Mutating a nanobody against Caldisphaera signal recognition particle 19 kDa protein

The nanobody covers a patch of the Caldisphaera signal recognition particle 19 kDa protein where loops meet the flanks of helices, mixing hydrophobic side chains, exposed backbone and lysines. All structures and outcomes here are computed predictions, and none comes from an experiment.

Target sequence: MPKEDKYIIWPCYIDSAISKNNGRKISKGKAVLKPSIEEIINAAKKLGFNAVVEEKKYPRLWIDQTKRIVIPKVSKKRDLLIKISEEIIKARQKSK

Starting nanobody: EVQLVESGGGLVQAGGSLRLSCVASGITLSGKAVAWYRQPPGNERDWVATIMVTGTSYADSVKGRFTVSRDNAKNTLYLQMNSLEPEDTATYYCWDTRSNIWGQGTLVTVSS

Predicted structure:
Amino acid sequence: MPKEDKYIIWPCYIDSAISKNNGRKISKGKAVLKPSIEEIINAAKKLGFNAVVEEKKYPRLWIDQTKRIVIPKVSKKRDLLIKISEEIIKARQKSK
Amino acid sequence: EVQLVESGGGLVQAGGSLRLSCVASGITLSGKAVAWYRQPPGNERDWVATIMVTGTSYADSVKGRFTVSRDNAKNTLYLQMNSLEPEDTATYYCWDTRSNIWGQGTLVTVSS
């Protein structure tokens, strides 16, 4: 029913290699290097919600290689991005 | 049948407290992110609070006054509301984000 109860998340929002001017939405110290779509999906599952992958159908070179994530609005957007980044960091540490 | 049923609403004076419950049937709430929303009279629904698998989140307007919790054994979500203000007057709904199921709501009226 609520029209705006989900967020659109691009991986660059939490990518420490991307500047805020180029799209990062959280501080570099809270971000993670080159997060994959799969890592974001798995982080969402760990937090208790589904993430849906959408592909843009607008064929431009930089957009054509970009997938985005749709997640439910379950907190303030910046806080949710930080939680997702933290889960990815935890998952990367466990693989070692 | 999947249902979410809110209860615990009522009339309370400003400064008072209420505890809302959301009981689920037909689905299990454990392992899911479940949220409270509210709809003030004549306004759209606003997000209030969420409990995730780990951690909780609150809207700025309720932070420090409201606490969300979950009892997995009873398949129940709670919202403890303290220091209530007239601006908290609304119908309160619980929402299961994965199934996109809403409850029917429980009315909270805070009088001055």

Numbering runs sequentially along each chain, without an antibody scheme. Initially, the binder's CDR1 and CDR3 meet the target loop from Gly48 to Asn50, with CDR3 also reaching Pro72. CDR2 lies against target Leu47, Val74, Ser75 and Lys83, while the framework contacts the loop from Lys73 to Lys76. Every mutation is in the binder and is made on the running best, at first the starting design.

Trial 1. CDR3 takes threonine 97 to serine, arginine 98 to glutamine and serine 99 to asparagine. Thr97 rests on target Pro72 and Val74, Arg98 lies along Gly48 to Asn50 and hydrogen-bonds to Asn50, and Ser99 has no lasting contact. Predicted binding is essentially unchanged, so the starting design stays. Ser97 keeps only target Pro72, Gln98 only touches Asn50, and Asn99 remains free, suggesting that the lost contacts contribute little.

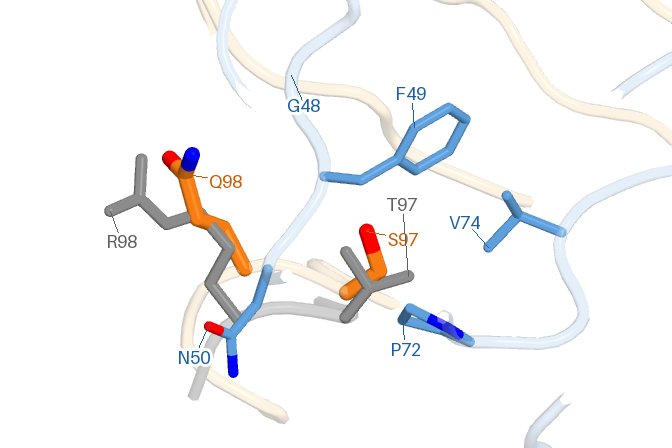
Arginine 98 to glutamine and threonine 97 to serine near target Phe49, Asn50 and Pro72, with old side chains gray, new ones orange and target residues blue. Dashes in these pictures mark polar contacts in a single prediction; only those that persist from model to model count as bonds in the text.

Trial 2. The mutations are alanine 33 to tyrosine, threonine 54 to serine and arginine 98 to aspartate. Ala33 in CDR1 shares a backbone hydrogen bond with target Gly48 and nestles against Phe49. Thr54 in CDR2 grazes Leu47 and Glu87, and Arg98 follows the Gly48 loop. The variant underperforms in silico and is dropped. It has no reliable modelled pose, though a tyrosine ring could plausibly crowd the closely paired backbones.

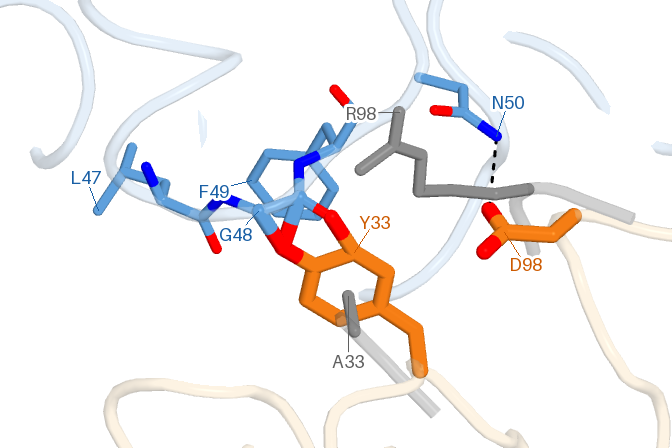
Alanine 33 to tyrosine and arginine 98 to aspartate beside target Leu47 to Asn50.

Trial 3. Threonine 54 to serine accompanies threonine 97 to isoleucine and arginine 98 to lysine. The old residues lie by target Glu87, Pro72 and Asn50, respectively. This combination is inferior by the score, leaving the starting design in place. Its placement is uncertain, so contacts cannot explain why such conservative-looking changes fall short.

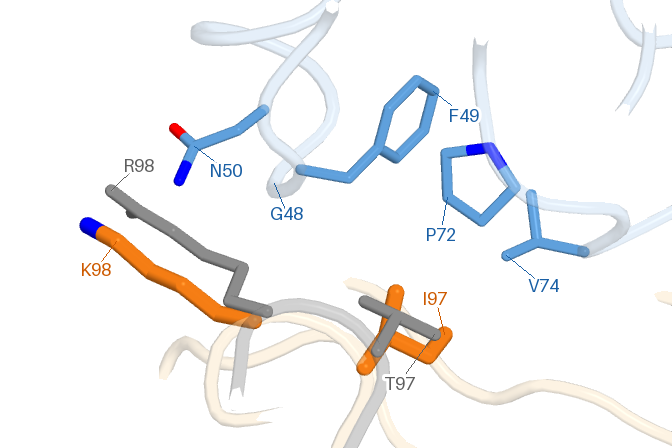
Threonine 97 to isoleucine and arginine 98 to lysine near target Phe49, Asn50, Pro72 and Val74.

Trial 4. The mutations are glycine 31 to histidine, threonine 50 to serine and threonine 54 to arginine. Gly31 in CDR1 brushes target Gly48, Thr50 in CDR2 packs against Val74 and hydrogen-bonds to its backbone, and Thr54 skims Leu47 and Glu87. Predicted binding is improved, and this becomes the running best.

His31 and Ser50 keep their predecessors' contacts, while Arg54 forms a salt bridge with target Glu87, despite the like charge of nearby Lys90. Binder Met52 trades target Leu47 for Leu80, and Thr97 loses Val74. Binder Arg98 leaves Phe49 and gains hydrogen bonds involving backbone, with target Lys45 and Asn50. The salt bridge is a likely contributor, but the three mutations arrive together.

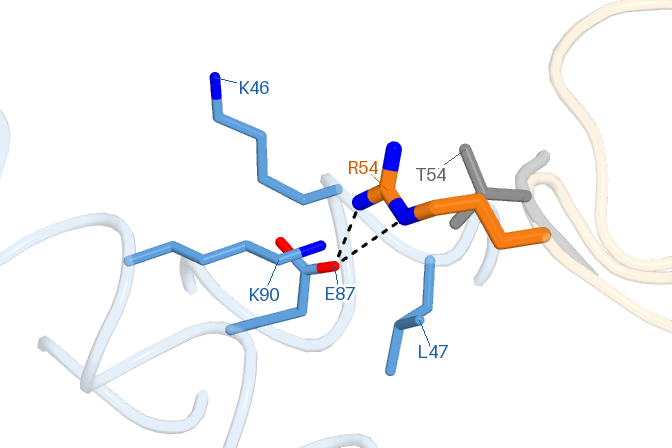
Threonine 54 to arginine with target Lys46, Leu47, Glu87 and Lys90.

Trial 5. Lysine 32 to arginine and alanine 35 to isoleucine in CDR1 join valine 53 to leucine in CDR2. Lys32 and Ala35 lightly touch target Gly48 and Val74, respectively, and Val53 meets Leu47 through both packing and a backbone hydrogen bond. The set is computed to be strongly unfavorable and is discarded. No dependable pose emerges. Isoleucine may be too bulky beside target Val74.

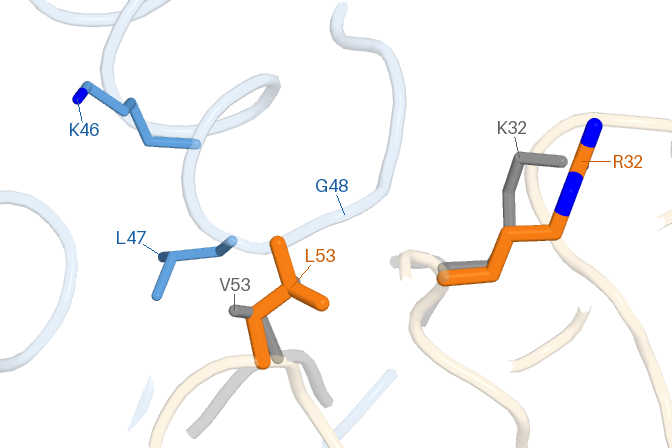
Valine 53 to leucine and lysine 32 to arginine near target Lys46, Leu47 and Gly48.

Trial 6. Next come alanine 33 to methionine, valine 53 to tyrosine and arginine 54 to tyrosine. Ala33 and Val53 pair with the target backbone at Gly48 and Leu47, and Arg54 bridges to Glu87. Predicted binding is greatly reduced, and the trial 4 design stays. The model cannot place this variant confidently. Added bulk beside the backbone bonds and loss of the charge pair are both possible causes.

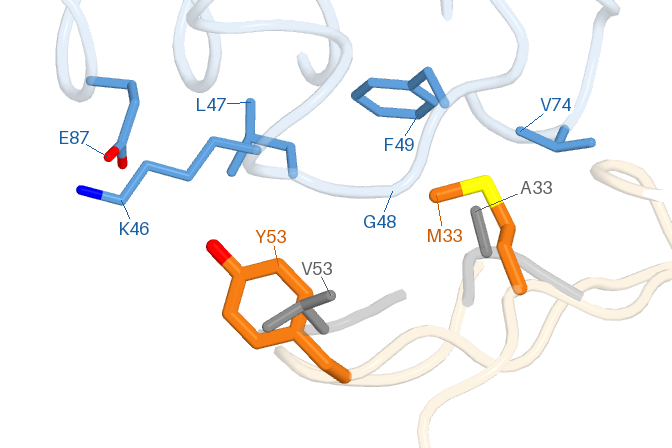
Alanine 33 to methionine and valine 53 to tyrosine around target Leu47, Gly48 and Phe49.

Trial 7. Histidine 31 to glycine and serine 50 to threonine restore starting residues beside target Gly48 and Val74, while arginine 54 to glycine removes the partner of Glu87. The result is inferior by the score and is not kept. Gly31 and Thr50 make the same contacts as the residues they replace, but Gly54 only grazes target Lys83. Binder Met52 loses Leu80, and Arg98 gives up Lys45 to pack along the Gly48 loop. This supports a role for Arg54 without isolating it.

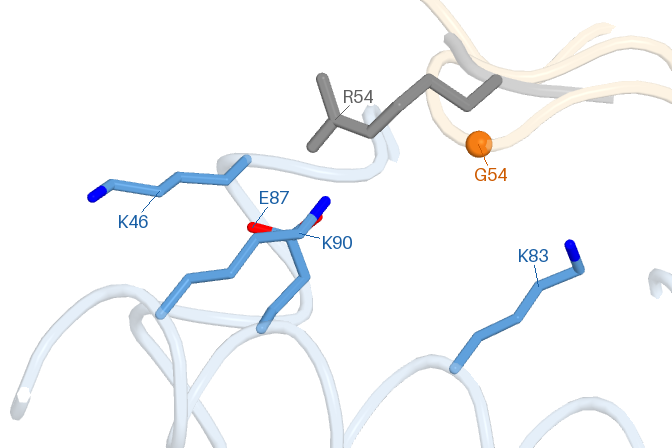
Arginine 54 to glycine near target Lys83, Glu87 and Lys90.

Trial 8. The mutations are lysine 32 to histidine, alanine 33 to histidine and valine 53 to methionine. All three old residues meet target Leu47 or Gly48, the latter two through backbone bonds. The variant underperforms badly in silico and is set aside. With no trustworthy pose, crowding at position 33 is again only a possibility.

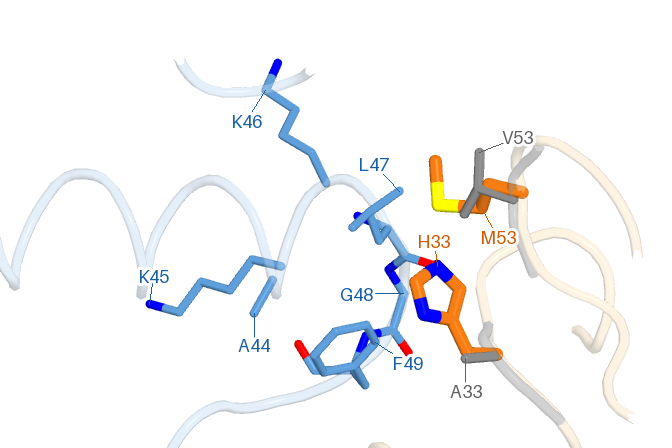
Alanine 33 to histidine and valine 53 to methionine, overlaid on the earlier pose near target Lys46 to Phe49.

Trial 9. Alanine 33 to glycine is paired with serine 57 to alanine. Ala33 sits against target Gly48 and Phe49, and Ser57 in CDR2 rests on Ser75. Predicted binding is sharply reduced, so neither is retained. The pose is unresolved, but excess bulk cannot be the cause here. Glycine may lose packing and loosen CDR1, or the hydroxyl of Ser57 may matter.

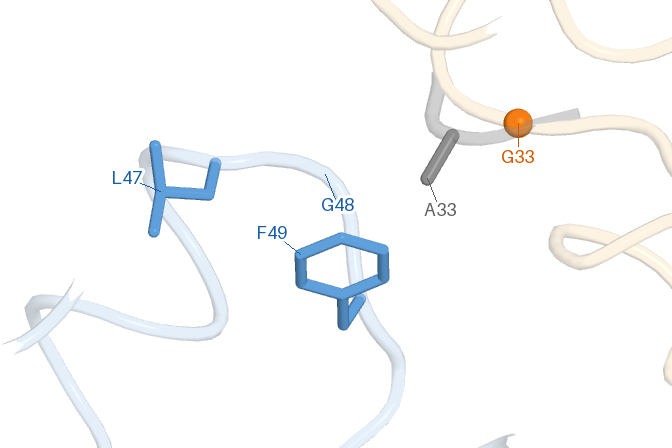
Alanine 33 to glycine beside target Leu47, Gly48 and Phe49.

Trial 10. Arginine 54 to leucine and arginine 98 to threonine replace the residues bonded to target Glu87 and to Lys45 and Asn50, respectively. The pair is computed to be unfavorable, and the running best stands. No convincing pose is found. Leucine cannot form the salt bridge, which may account for part of the decline.

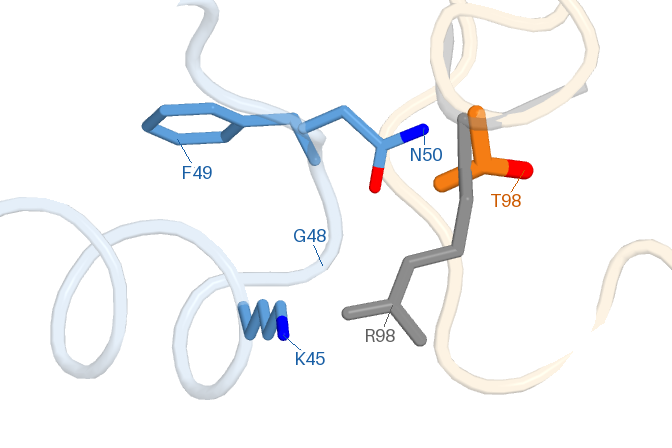
Arginine 98 to threonine near target Lys45, Gly48, Phe49 and Asn50.

Trial 11. This variant carries arginine 54 to lysine, threonine 97 to methionine and arginine 98 to phenylalanine, at positions contacting target Glu87, Pro72, and Lys45 and Asn50, respectively. It is far inferior by the score and is dropped. Its position on the target is unclear. Keeping a positive charge at 54 is not enough in this combination, perhaps because the new CDR3 side chains fit poorly.

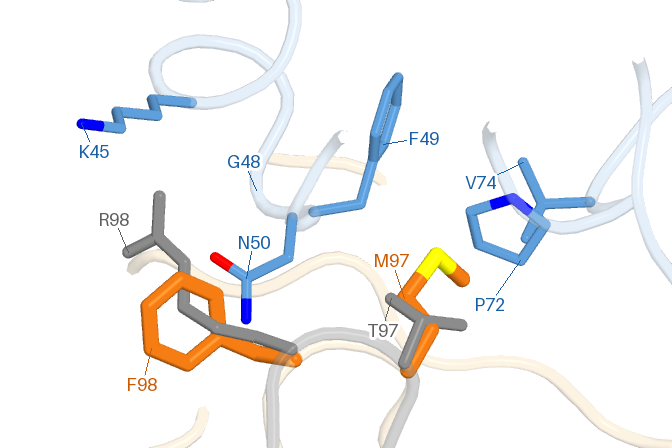
Arginine 98 to phenylalanine and threonine 97 to methionine near target Phe49, Asn50 and Pro72.

Trial 12. Histidine 31 to glycine, arginine 54 to valine and threonine 97 to serine alter a light touch on target Gly48, the bridge to Glu87 and packing on Pro72. Predicted binding is much reduced, and the running best is unaltered. There is no reliable pose. Since Ser97 is tolerated in trial 1 and Gly31 is the starting residue, suspicion falls mainly on position 54.

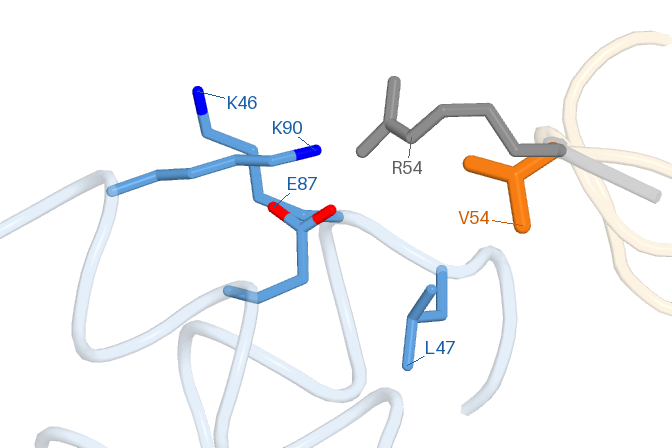
Arginine 54 to valine with target Leu47, Glu87 and Lys90.

Trial 13. The mutations are serine 50 to aspartate, arginine 54 to isoleucine and threonine 97 to tyrosine. Ser50 bonds to the target's Val74 backbone, Arg54 pairs with Glu87, and Thr97 leans on Pro72. The set is computed to be highly unfavorable and is rejected. Although no pose is dependable, burying aspartate against target Val74 could be costly, as could fitting a ring beside Pro72.

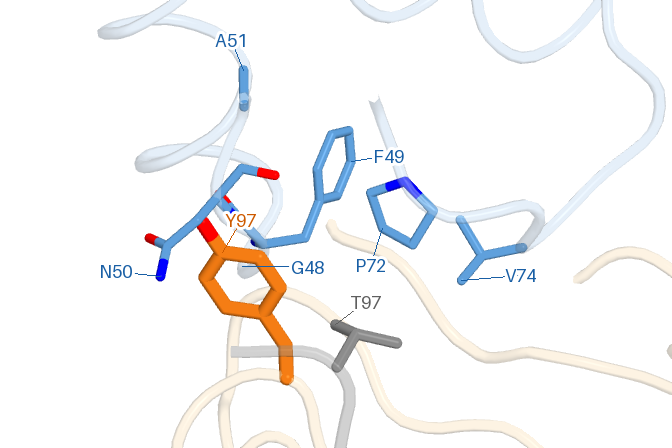
Threonine 97 to tyrosine, overlaid on the earlier pose near target Phe49, Pro72 and Val74.

Trial 14. Valine 53 to leucine, serine 57 to glycine and threonine 97 to proline change the residues resting on target Leu47, Ser75 and Pro72. The variant underperforms in silico and is not carried forward. Leu53 keeps the Leu47 contacts and adds target Lys46, Pro97 touches both Pro72 and Val74, and Gly57 only skims Ser75. Binder Met52 loses Leu80, while Arg98 swaps its hydrogen bonds for packing on Asn50. These losses may outweigh the added packing.

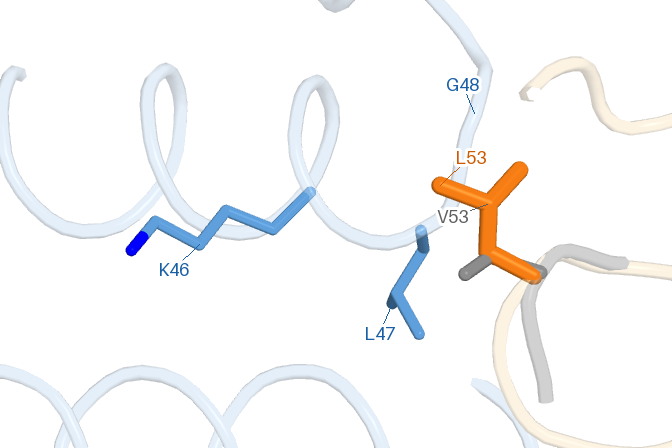
Valine 53 to leucine beside target Lys46, Leu47 and Gly48.

Trial 15. Lysine 32 to phenylalanine, valine 53 to alanine and threonine 97 to glutamate affect contacts with target Gly48, Leu47 and Pro72, respectively. Predicted binding is heavily reduced, so the trial 4 design remains. The variant has no settled pose. Alanine may cover target Leu47 less well, and glutamate may be ill suited to the nonpolar ring of Pro72.

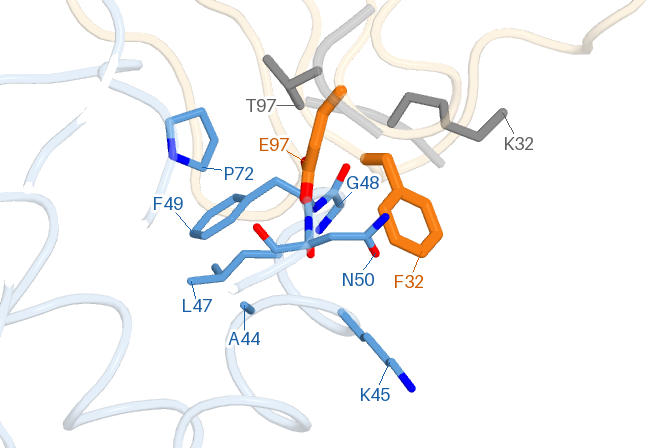
Threonine 97 to glutamate and lysine 32 to phenylalanine, overlaid on the earlier pose near target Gly48, Phe49 and Pro72.

Trial 16. Serine 30 to alanine in CDR1 accompanies arginine 98 to valine. Ser30 has no lasting target contact, while Arg98 hydrogen-bonds to target Lys45 and Asn50. The variant outperforms the running best by a wide margin in silico and replaces it. Ala30 remains off the interface, Val98 only brushes target Gly48, Phe49 and Asn50, and binder Met52 gains packing on Phe49. A compact nonpolar residue at 98 may let the surfaces settle together, but the contacts do not fully explain the gain, and Ala30 may contribute.

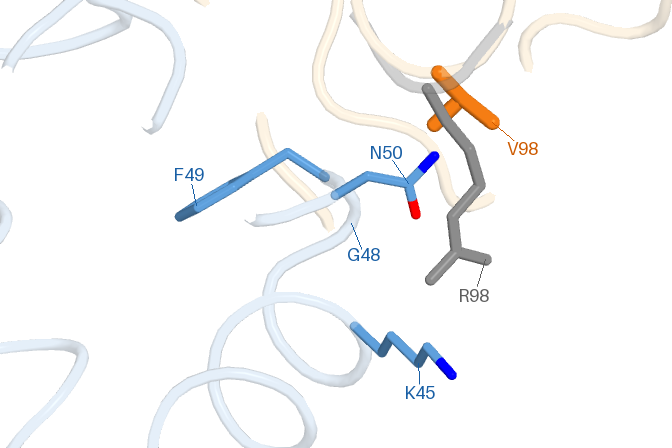
Arginine 98 to valine with target Lys45, Gly48, Phe49 and Asn50.

Trial 17. Serine 50 to proline and arginine 54 to serine replace the partners of the target's Val74 backbone and Glu87. The pair is far inferior by the score, and the trial 16 design stays. The model finds no firm placement. Proline lacks a hydroxyl and could distort the binder's strand, while serine cannot supply the salt bridge.

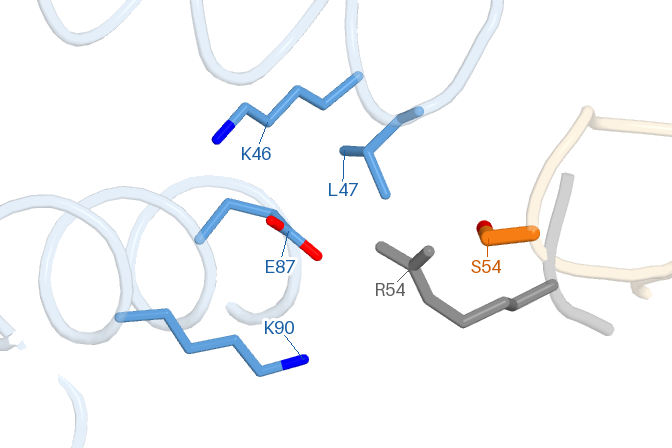
Arginine 54 to serine near target Leu47, Glu87 and Lys90.

Trial 18. The mutations are alanine 35 to methionine, serine 57 to glutamate and asparagine 100 to alanine. Ala35 grazes target Val74, Ser57 rests on Ser75, and Asn100 in CDR3 has no persistent contact. The combination is computed to be strongly unfavorable and is discarded. No pose can be trusted, though longer side chains may crowd target Val74 and Ser75.

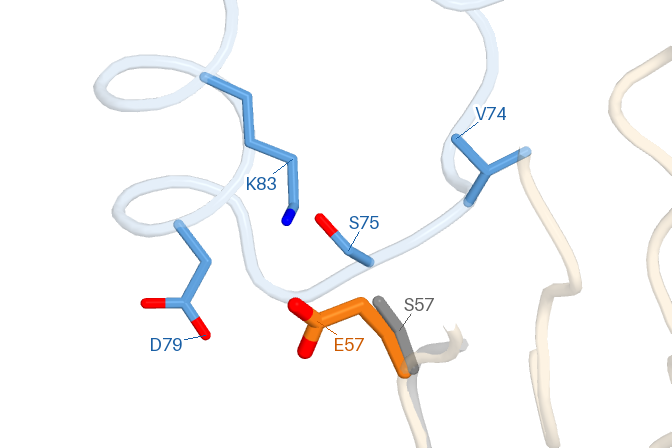
Serine 57 to glutamate, overlaid on the earlier pose near target Val74, Ser75, Asp79 and Lys83.

The overall best is the trial 16 design, carrying Ala30, His31, Ser50, Arg54 and Val98. It is far superior to the start by the score, and its predicted interface is moderately confident.

Final nanobody: EVQLVESGGGLVQAGGSLRLSCVASGITLAHKAVAWYRQPPGNERDWVASIMVRGTSYADSVKGRFTVSRDNAKNTLYLQMNSLEPEDTATYYCWDTVSNIWGQGTLVTVSS

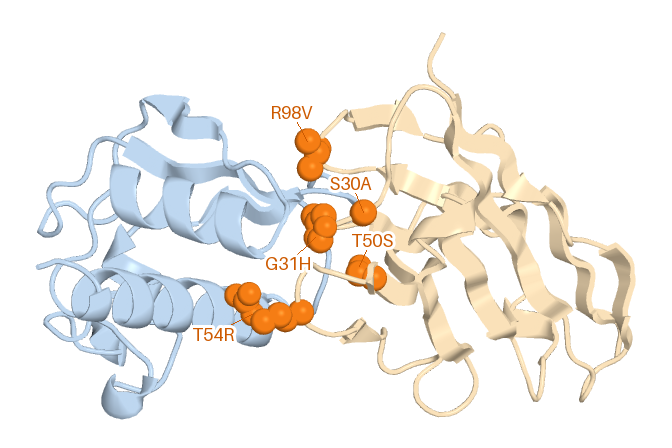
The final complex, with the target pale blue, the binder pale orange and side chains that differ from the start as orange spheres.

The predictions favor a binder that pairs with this target's exposed backbone: Ala33 with target Gly48, Val53 with Leu47, and a small hydroxyl residue at 50 with Val74. Binder Met52 supplies hydrophobic packing among target Phe49, Val74, Leu80 and Lys83. Arginine at 54, facing target Glu87, and valine at 98, beside the Gly48 loop, are preferred, although neither is tested alone. Threonine or serine at 97 suits target Pro72.

The unmutated framework adds aromatic contacts from Tyr37, Trp47 and Trp102, as does Trp95 in CDR3. Binder Asp46 and Asp60 form salt bridges with target Lys73 and Lys76.

The predictions disfavor combinations that replace binder Ala33, Val53, Arg54 or Ser57, enlarge Ala35, put aspartate or proline at 50, or place bulk or charge at 97. At 98, aspartate, lysine, phenylalanine and even threonine appear only in inferior variants. Because these mutations come in groups, each is a caution and not a proven cause.